# Reading the interface of a minibinder against a cellobiose-specific IIB component

The target is the cellobiose-specific IIB component of a PTS system from Clostridiaceae, or possibly one domain of it: MINIVLFCSTGLSTTLLVKKMEQAAKKKDLMIQVASYPESAMKKYIKEADVVLVGPQVRHALLEIKEVCDAHKVPLEAISTRDYGSMDGEKILSQALRLFSLHHPVEVSEDLQ

The starting design is a 79-residue minibinder: NSREAMIDAVNAVLKDILAELIEELKERAGGGVDSAYFRKAERLLRQVRANEGNKRRFRRYLRRLIRAVEEIERLVDAQ

The predicted pose of the binder on its target:
């Protein structure tokens, strides 16, 4: 199961985004887990994440989140204000999957150690 | 080896997502992005499809395709 961790503001918008991403993944027959947490919990949840996405309201903590992500070798990207504002669960899921694929190359990366 | 299977499943889905995104970006570009960018992405997509039976080549071409499509996306979004 692929663990996608979001650091977004809490509330109804974030709950809807998670549901839309889960619905998009189910349509594609992908085994994913999507959960949103406050940035204050970053050390607890980043270590278990395969990818991290950061919402526009949490951009003030981006450098701190990146430091923790780098320490655990977890890839991180910011969600655009446009995609978050439109609650585009399919596009944000696609962003997470591309990030996962680029970070977790198997046979080519083994040649480079 | 469930980790490998997850990677393979994601990559198979991404191939189809990226094919759709190329066509969407062509429409949104409306001629405002040099067609060479789209020809490169389409060439990489053909290589991804031609190498579905070779995991190493498939993943290599897919990574190049992702980067090429993201470059187009940035150009379209900037116009």

The site centres on a target helix bearing Lys91, Leu97, Arg98, Phe100, Ser101 and Leu102, and continues into the following loop. Binder helix 1 lies against this helix and also reaches target Ile2, Lys28, Leu30 and Asp50. Binder helix 3 meets target Arg82, Arg98, Leu102 and the loop around Val106.

All structures and effects on binding are a computer model's estimates, presumably sensible but never measured. Each variant is compared with the parent, the best design up to that point. Mutations are always in the binder, and target residues are marked as such.

## 1. What does Asp77→Gln do?

Predicted binding is about the same, so the parent stays. Asp77, on helix 3, forms a salt bridge with target Arg82, which neutral glutamine only grazes. That charge pair seems dispensable here.

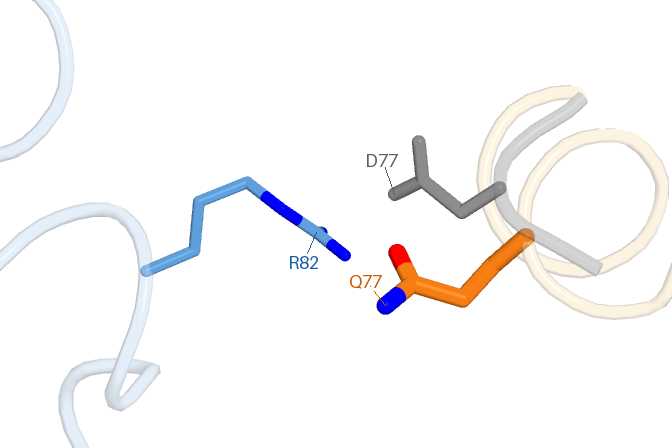
Asp77→Gln, with the old side chain in gray, the new one in orange and target Arg82 in blue. Only one of the repeated predictions is pictured each time, with dashes for its possible hydrogen bonds; the text follows the consensus of the predictions, so the two can differ.

## 2. How does Met6→Gln fare?

It is predicted to improve binding and is carried forward. Both side chains rest against target Met1 and Ile2 from helix 1, and a few contacts elsewhere disappear, so the contacts do not explain the gain. A polar amide may simply suit this spot by the target's N-terminus.

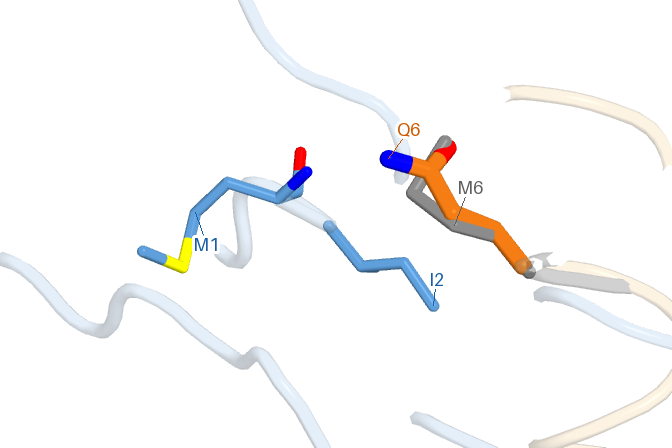
Met6→Gln beside target Met1 and Ile2.

## 3. Does Arg57→Lys matter?

The variant ranks level with the parent and is not kept. Neither side chain at this helix 3 position holds a contact with the target, and the positive charge is preserved.

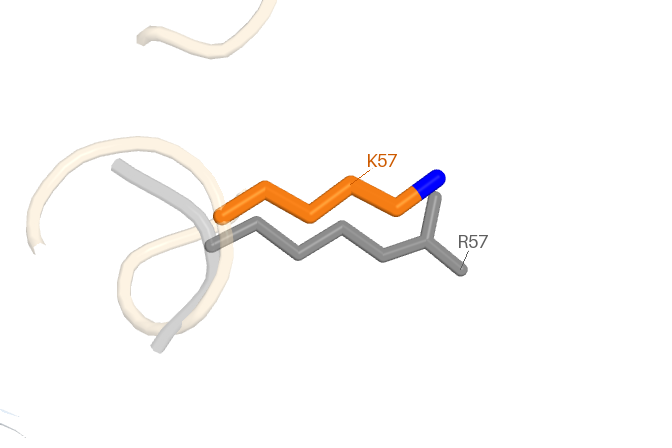
Arg57→Lys, with no target residue near enough to draw.

## 4. What follows from Arg67→Glu?

The mutation is predicted to be harmless, but offers no gain and is set aside. Arg67 on helix 3 only brushes target Leu102, and glutamate makes no lasting contact, which probably explains why reversing the charge matters so little.

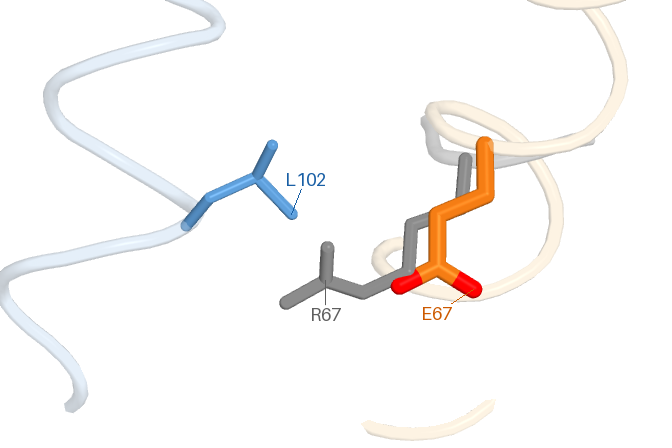
Arg67→Glu near target Leu102.

## 5. Where does Arg3→Lys rank?

It ranks lower, so Arg3 stays. Both residues form a salt bridge from the start of helix 1 to target Asp50, so charge alone does not account for the difference. Arginine's broad guanidinium group may pair better with the carboxylate than lysine's amine does.

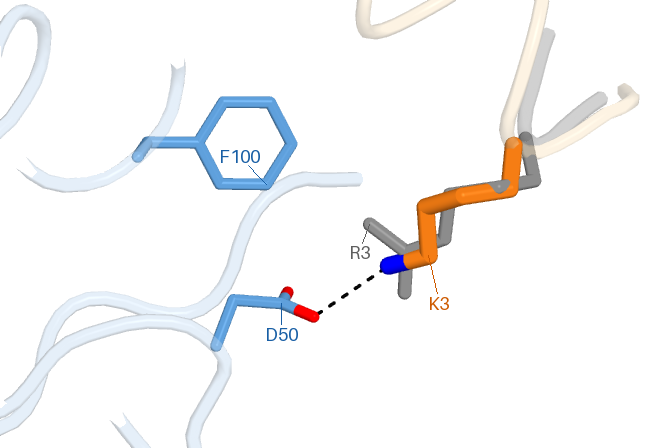
Arg3→Lys with target Asp50 and Phe100.

## 6. What is the effect of Arg59→Glu?

Predicted binding hardly changes, and the parent is retained. Like arginine, glutamate at this helix 3 position leans on target Val106, and it adds a hydrogen bond to that residue's backbone. An extra hydrogen bond need not pay, since polar groups give up water to form it.

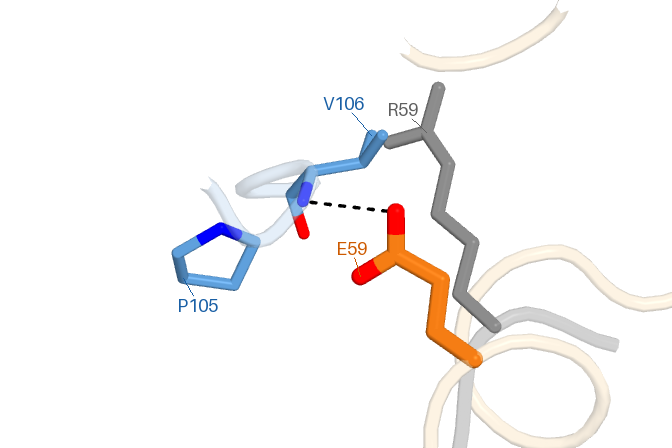
Arg59→Glu beside target Pro105 and Val106.

## 7. What happens with Arg63→His?

This variant is predicted to bind more tightly and becomes the parent. Arg63, on helix 3, lies against target Leu102 and Pro105. Histidine keeps the leucine contact and settles against target Ser101, hydrogen bonding to both its backbone and its side chain. The compact polar ring plausibly fits the serine well. Elsewhere, binder Asp77 regains its salt bridge with target Arg82.

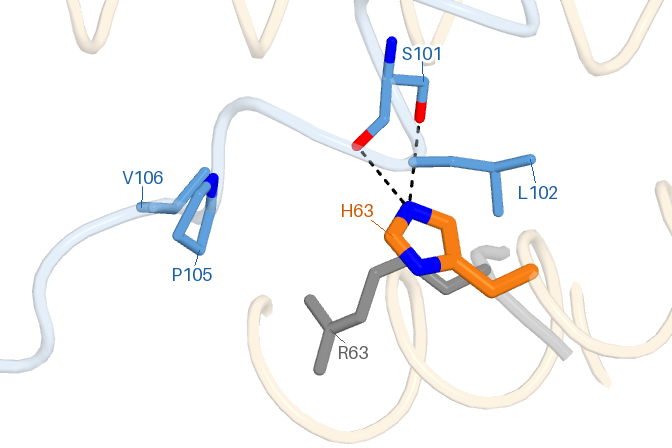
Arg63→His among target Ser101, Leu102, Pro105 and Val106.

## 8. How does His63→Trp compare?

It ranks far lower, and His63 remains. Tryptophan still hydrogen bonds to target Ser101 and touches target Leu102, but its packing shifts from the serine to target Pro105. With histidine ahead of both arginine and tryptophan, a snug fit at the serine seems to matter beyond the hydrogen bonds themselves.

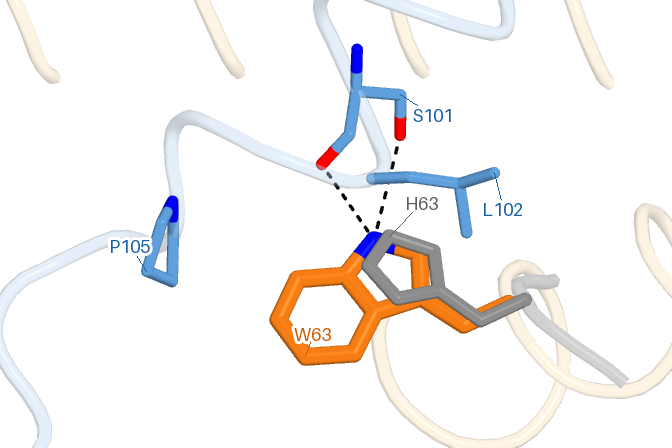
His63→Trp with target Ser101, Leu102 and Pro105.

## 9. What does Asn11→His change?

Predicted binding is much weaker, so the mutation is dropped. Asn11 on helix 1 hydrogen bonds to target Ser101, and histidine keeps that bond while adding packing. The contacts show no obvious fault, though a second ring may crowd the serine that binder His63 already engages.

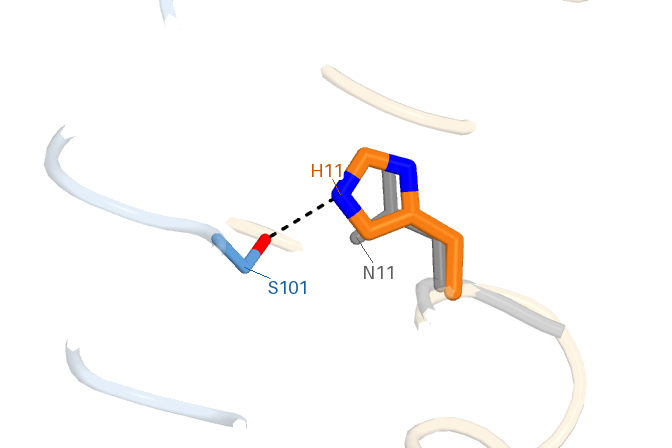
Asn11→His beside target Ser101.

## 10. How does Ile66→Glu turn out?

It is predicted to impair binding severely and is discarded. Ile66 on helix 3 sits against target Arg98 and Leu102. Glutamate touches both and forms a salt bridge with the arginine, but binder Glu70 loses its own bridge to that residue. The likely cost is placing a charge in a hydrophobic contact merely to trade one salt bridge for another.

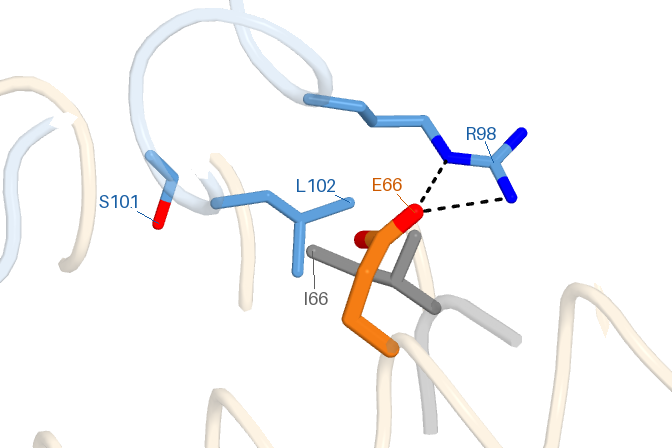
Ile66→Glu with target Arg98, Ser101 and Leu102.

## 11. Does Asn54→Thr make a difference?

The ranking is essentially unchanged, and the parent stands. Position 54 lies in a binder loop, where neither small polar residue engages the target consistently.

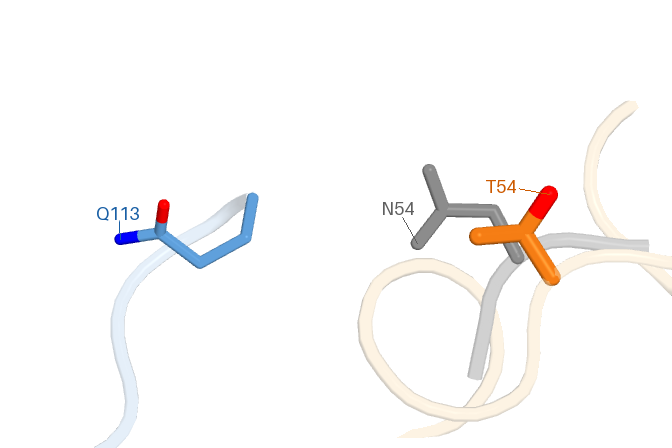
Asn54→Thr, shown with target Gln113.

## 12. What comes of Val13→Met?

The variant is predicted to bind much more weakly, so Val13 is kept. Either residue contacts target Lys28 and Leu30 from helix 1, leaving the drop unexplained by contacts alone. Short, branched valine may fill a space that long, flexible methionine fits poorly.

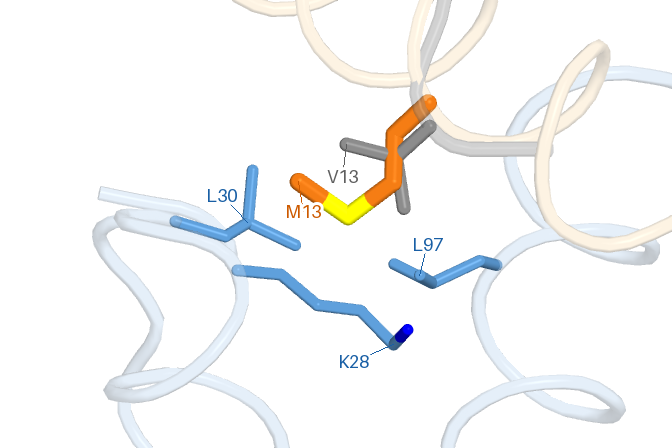
Val13→Met near target Lys28, Leu30 and Leu97.

## 13. Where does Leu25→Asn rank?

It ranks higher and becomes the parent. Neither residue at this helix 1 position has a stable target contact. Elsewhere, however, binder Leu21 now meets target Lys91, and binder Arg56 gains a salt bridge with target Asp111. The benefit is presumably indirect, perhaps through a small shift in how the helices sit.

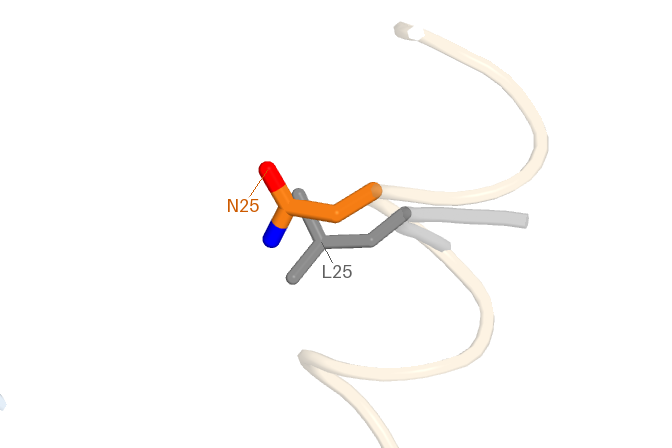
Leu25→Asn, with no target residue close enough to show.

## 14. What does Leu14→Lys do?

The mutation is predicted to be very harmful and is not kept. Leu14 on helix 1 nestles against target Leu97 and Arg98, whereas the lysine variant cannot be placed reliably on the target. A positive charge between a leucine and an arginine would probably suffer both burial and repulsion.

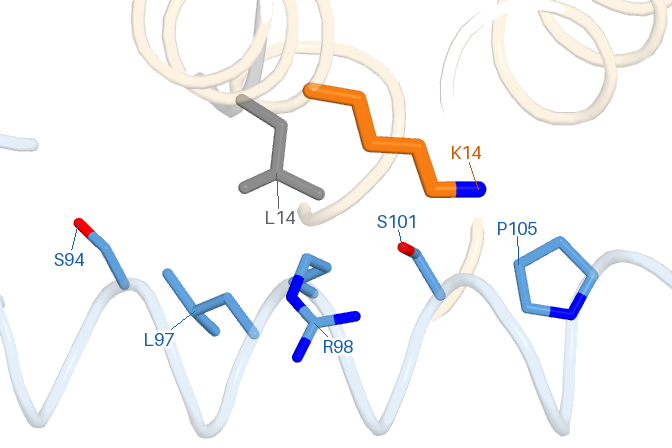
Leu14→Lys with target Ser94, Leu97, Arg98, Ser101 and Pro105.

## 15. How does Arg56→Lys fare?

Predicted binding stays much the same, and so the parent is unchanged. From helix 3, Arg56 touches target Val106, hydrogen bonds to the backbone of target Glu107 and pairs with target Asp111. Lysine only skims the first two, suggesting that these contacts contribute little.

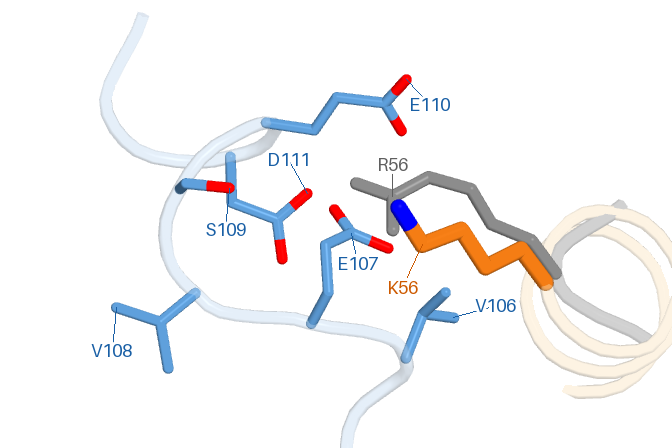
Arg56→Lys alongside target residues Val106 through Asp111.

## 16. What is the effect of Leu14→Met?

It is predicted to impair binding, so Leu14 stays. Methionine preserves the packing against target Leu97 and Arg98, but the contacts gained with Leu25→Asn disappear. The penalty is milder than with lysine, which suggests that this position needs a hydrophobic residue and also prefers leucine's branched shape.

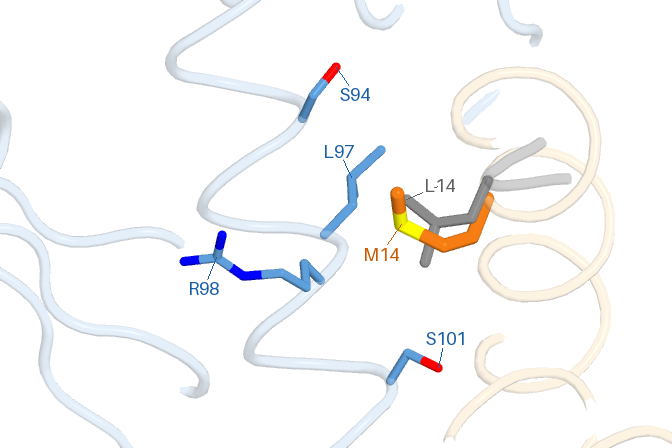
Leu14→Met with target Ser94, Leu97, Arg98 and Ser101.

## 17. What happens with Glu73→Trp?

Predicted binding is weaker, and Glu73 is retained. This helix 3 glutamate forms salt bridges with target Lys91 and Arg98, while tryptophan merely lies against the arginine. Binder Leu21 also loses touch with target Lys91. Aromatic bulk appears to be a poor substitute for negative charge at this basic patch.

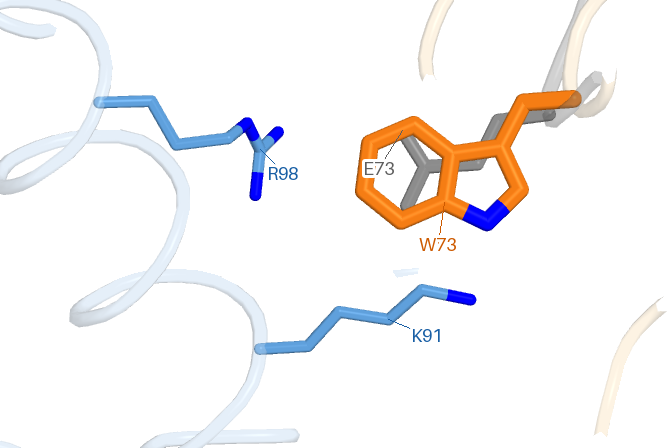
Glu73→Trp beside target Lys91 and Arg98.

## 18. How does Leu21→Ser compare?

It ranks about even with the parent and is not adopted. Leu21 on helix 1 rests on target Lys91, whereas serine makes only glancing contact with target Arg98. The leucine contact therefore seems unlikely to explain the benefit of Leu25→Asn on its own.

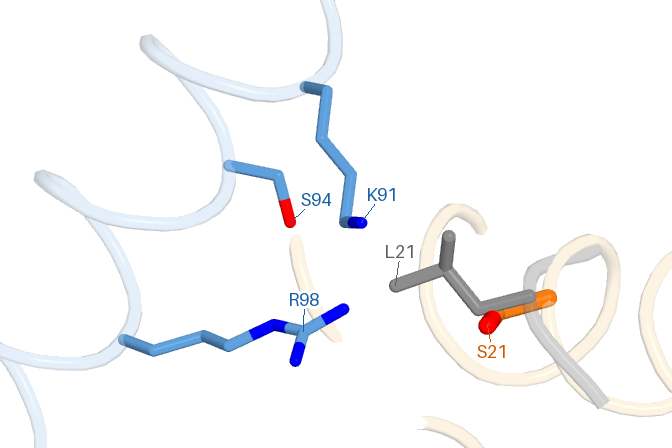
Leu21→Ser near target Lys91, Ser94 and Arg98.

## What this target wants from a binder

The best design carries Met6→Gln + Arg63→His + Leu25→Asn, ranks far higher than the start and has a confidently predicted interface: NSREAQIDAVNAVLKDILAELIEENKERAGGGVDSAYFRKAERLLRQVRANEGNKRRFRRYLHRLIRAVEEIERLVDAQ

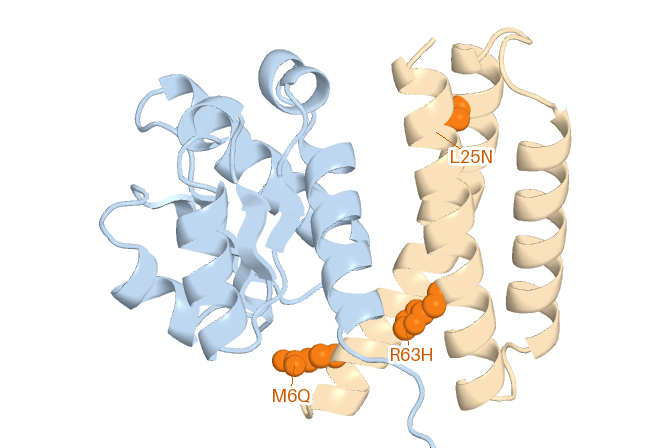
The final complex, with the target in pale blue, the binder in pale orange and the side chains that differ from the start as orange spheres.

The predictions favor branched hydrophobic residues at the heart of the interface: Leu14 against target Leu97 and Arg98, Ile66 against target Arg98 and Leu102, and Val13 against target Lys28 and Leu30. Binder Ile7 and Val10 cover target Phe100, though neither is varied here.

Among polar contacts, they favor Asn11 and His63 at target Ser101, Arg3 at target Asp50, and an acidic Glu73 between target Lys91 and Arg98. Polar Gln6 and Asn25 are also preferred to the hydrophobic residues they replace, for less clear reasons. Binder positions 21, 54, 56, 57, 59, 67 and 77 each tolerate the one substitution tried.

The predictions argue against charge at binder positions 14 and 66, methionine at 13 and 14, bulkier side chains at 11 and 63, lysine at 3, and trading the acid at 73 for an aromatic ring. Fit appears to count for more than added contacts, since several variants keep or gain interactions and still rank lower.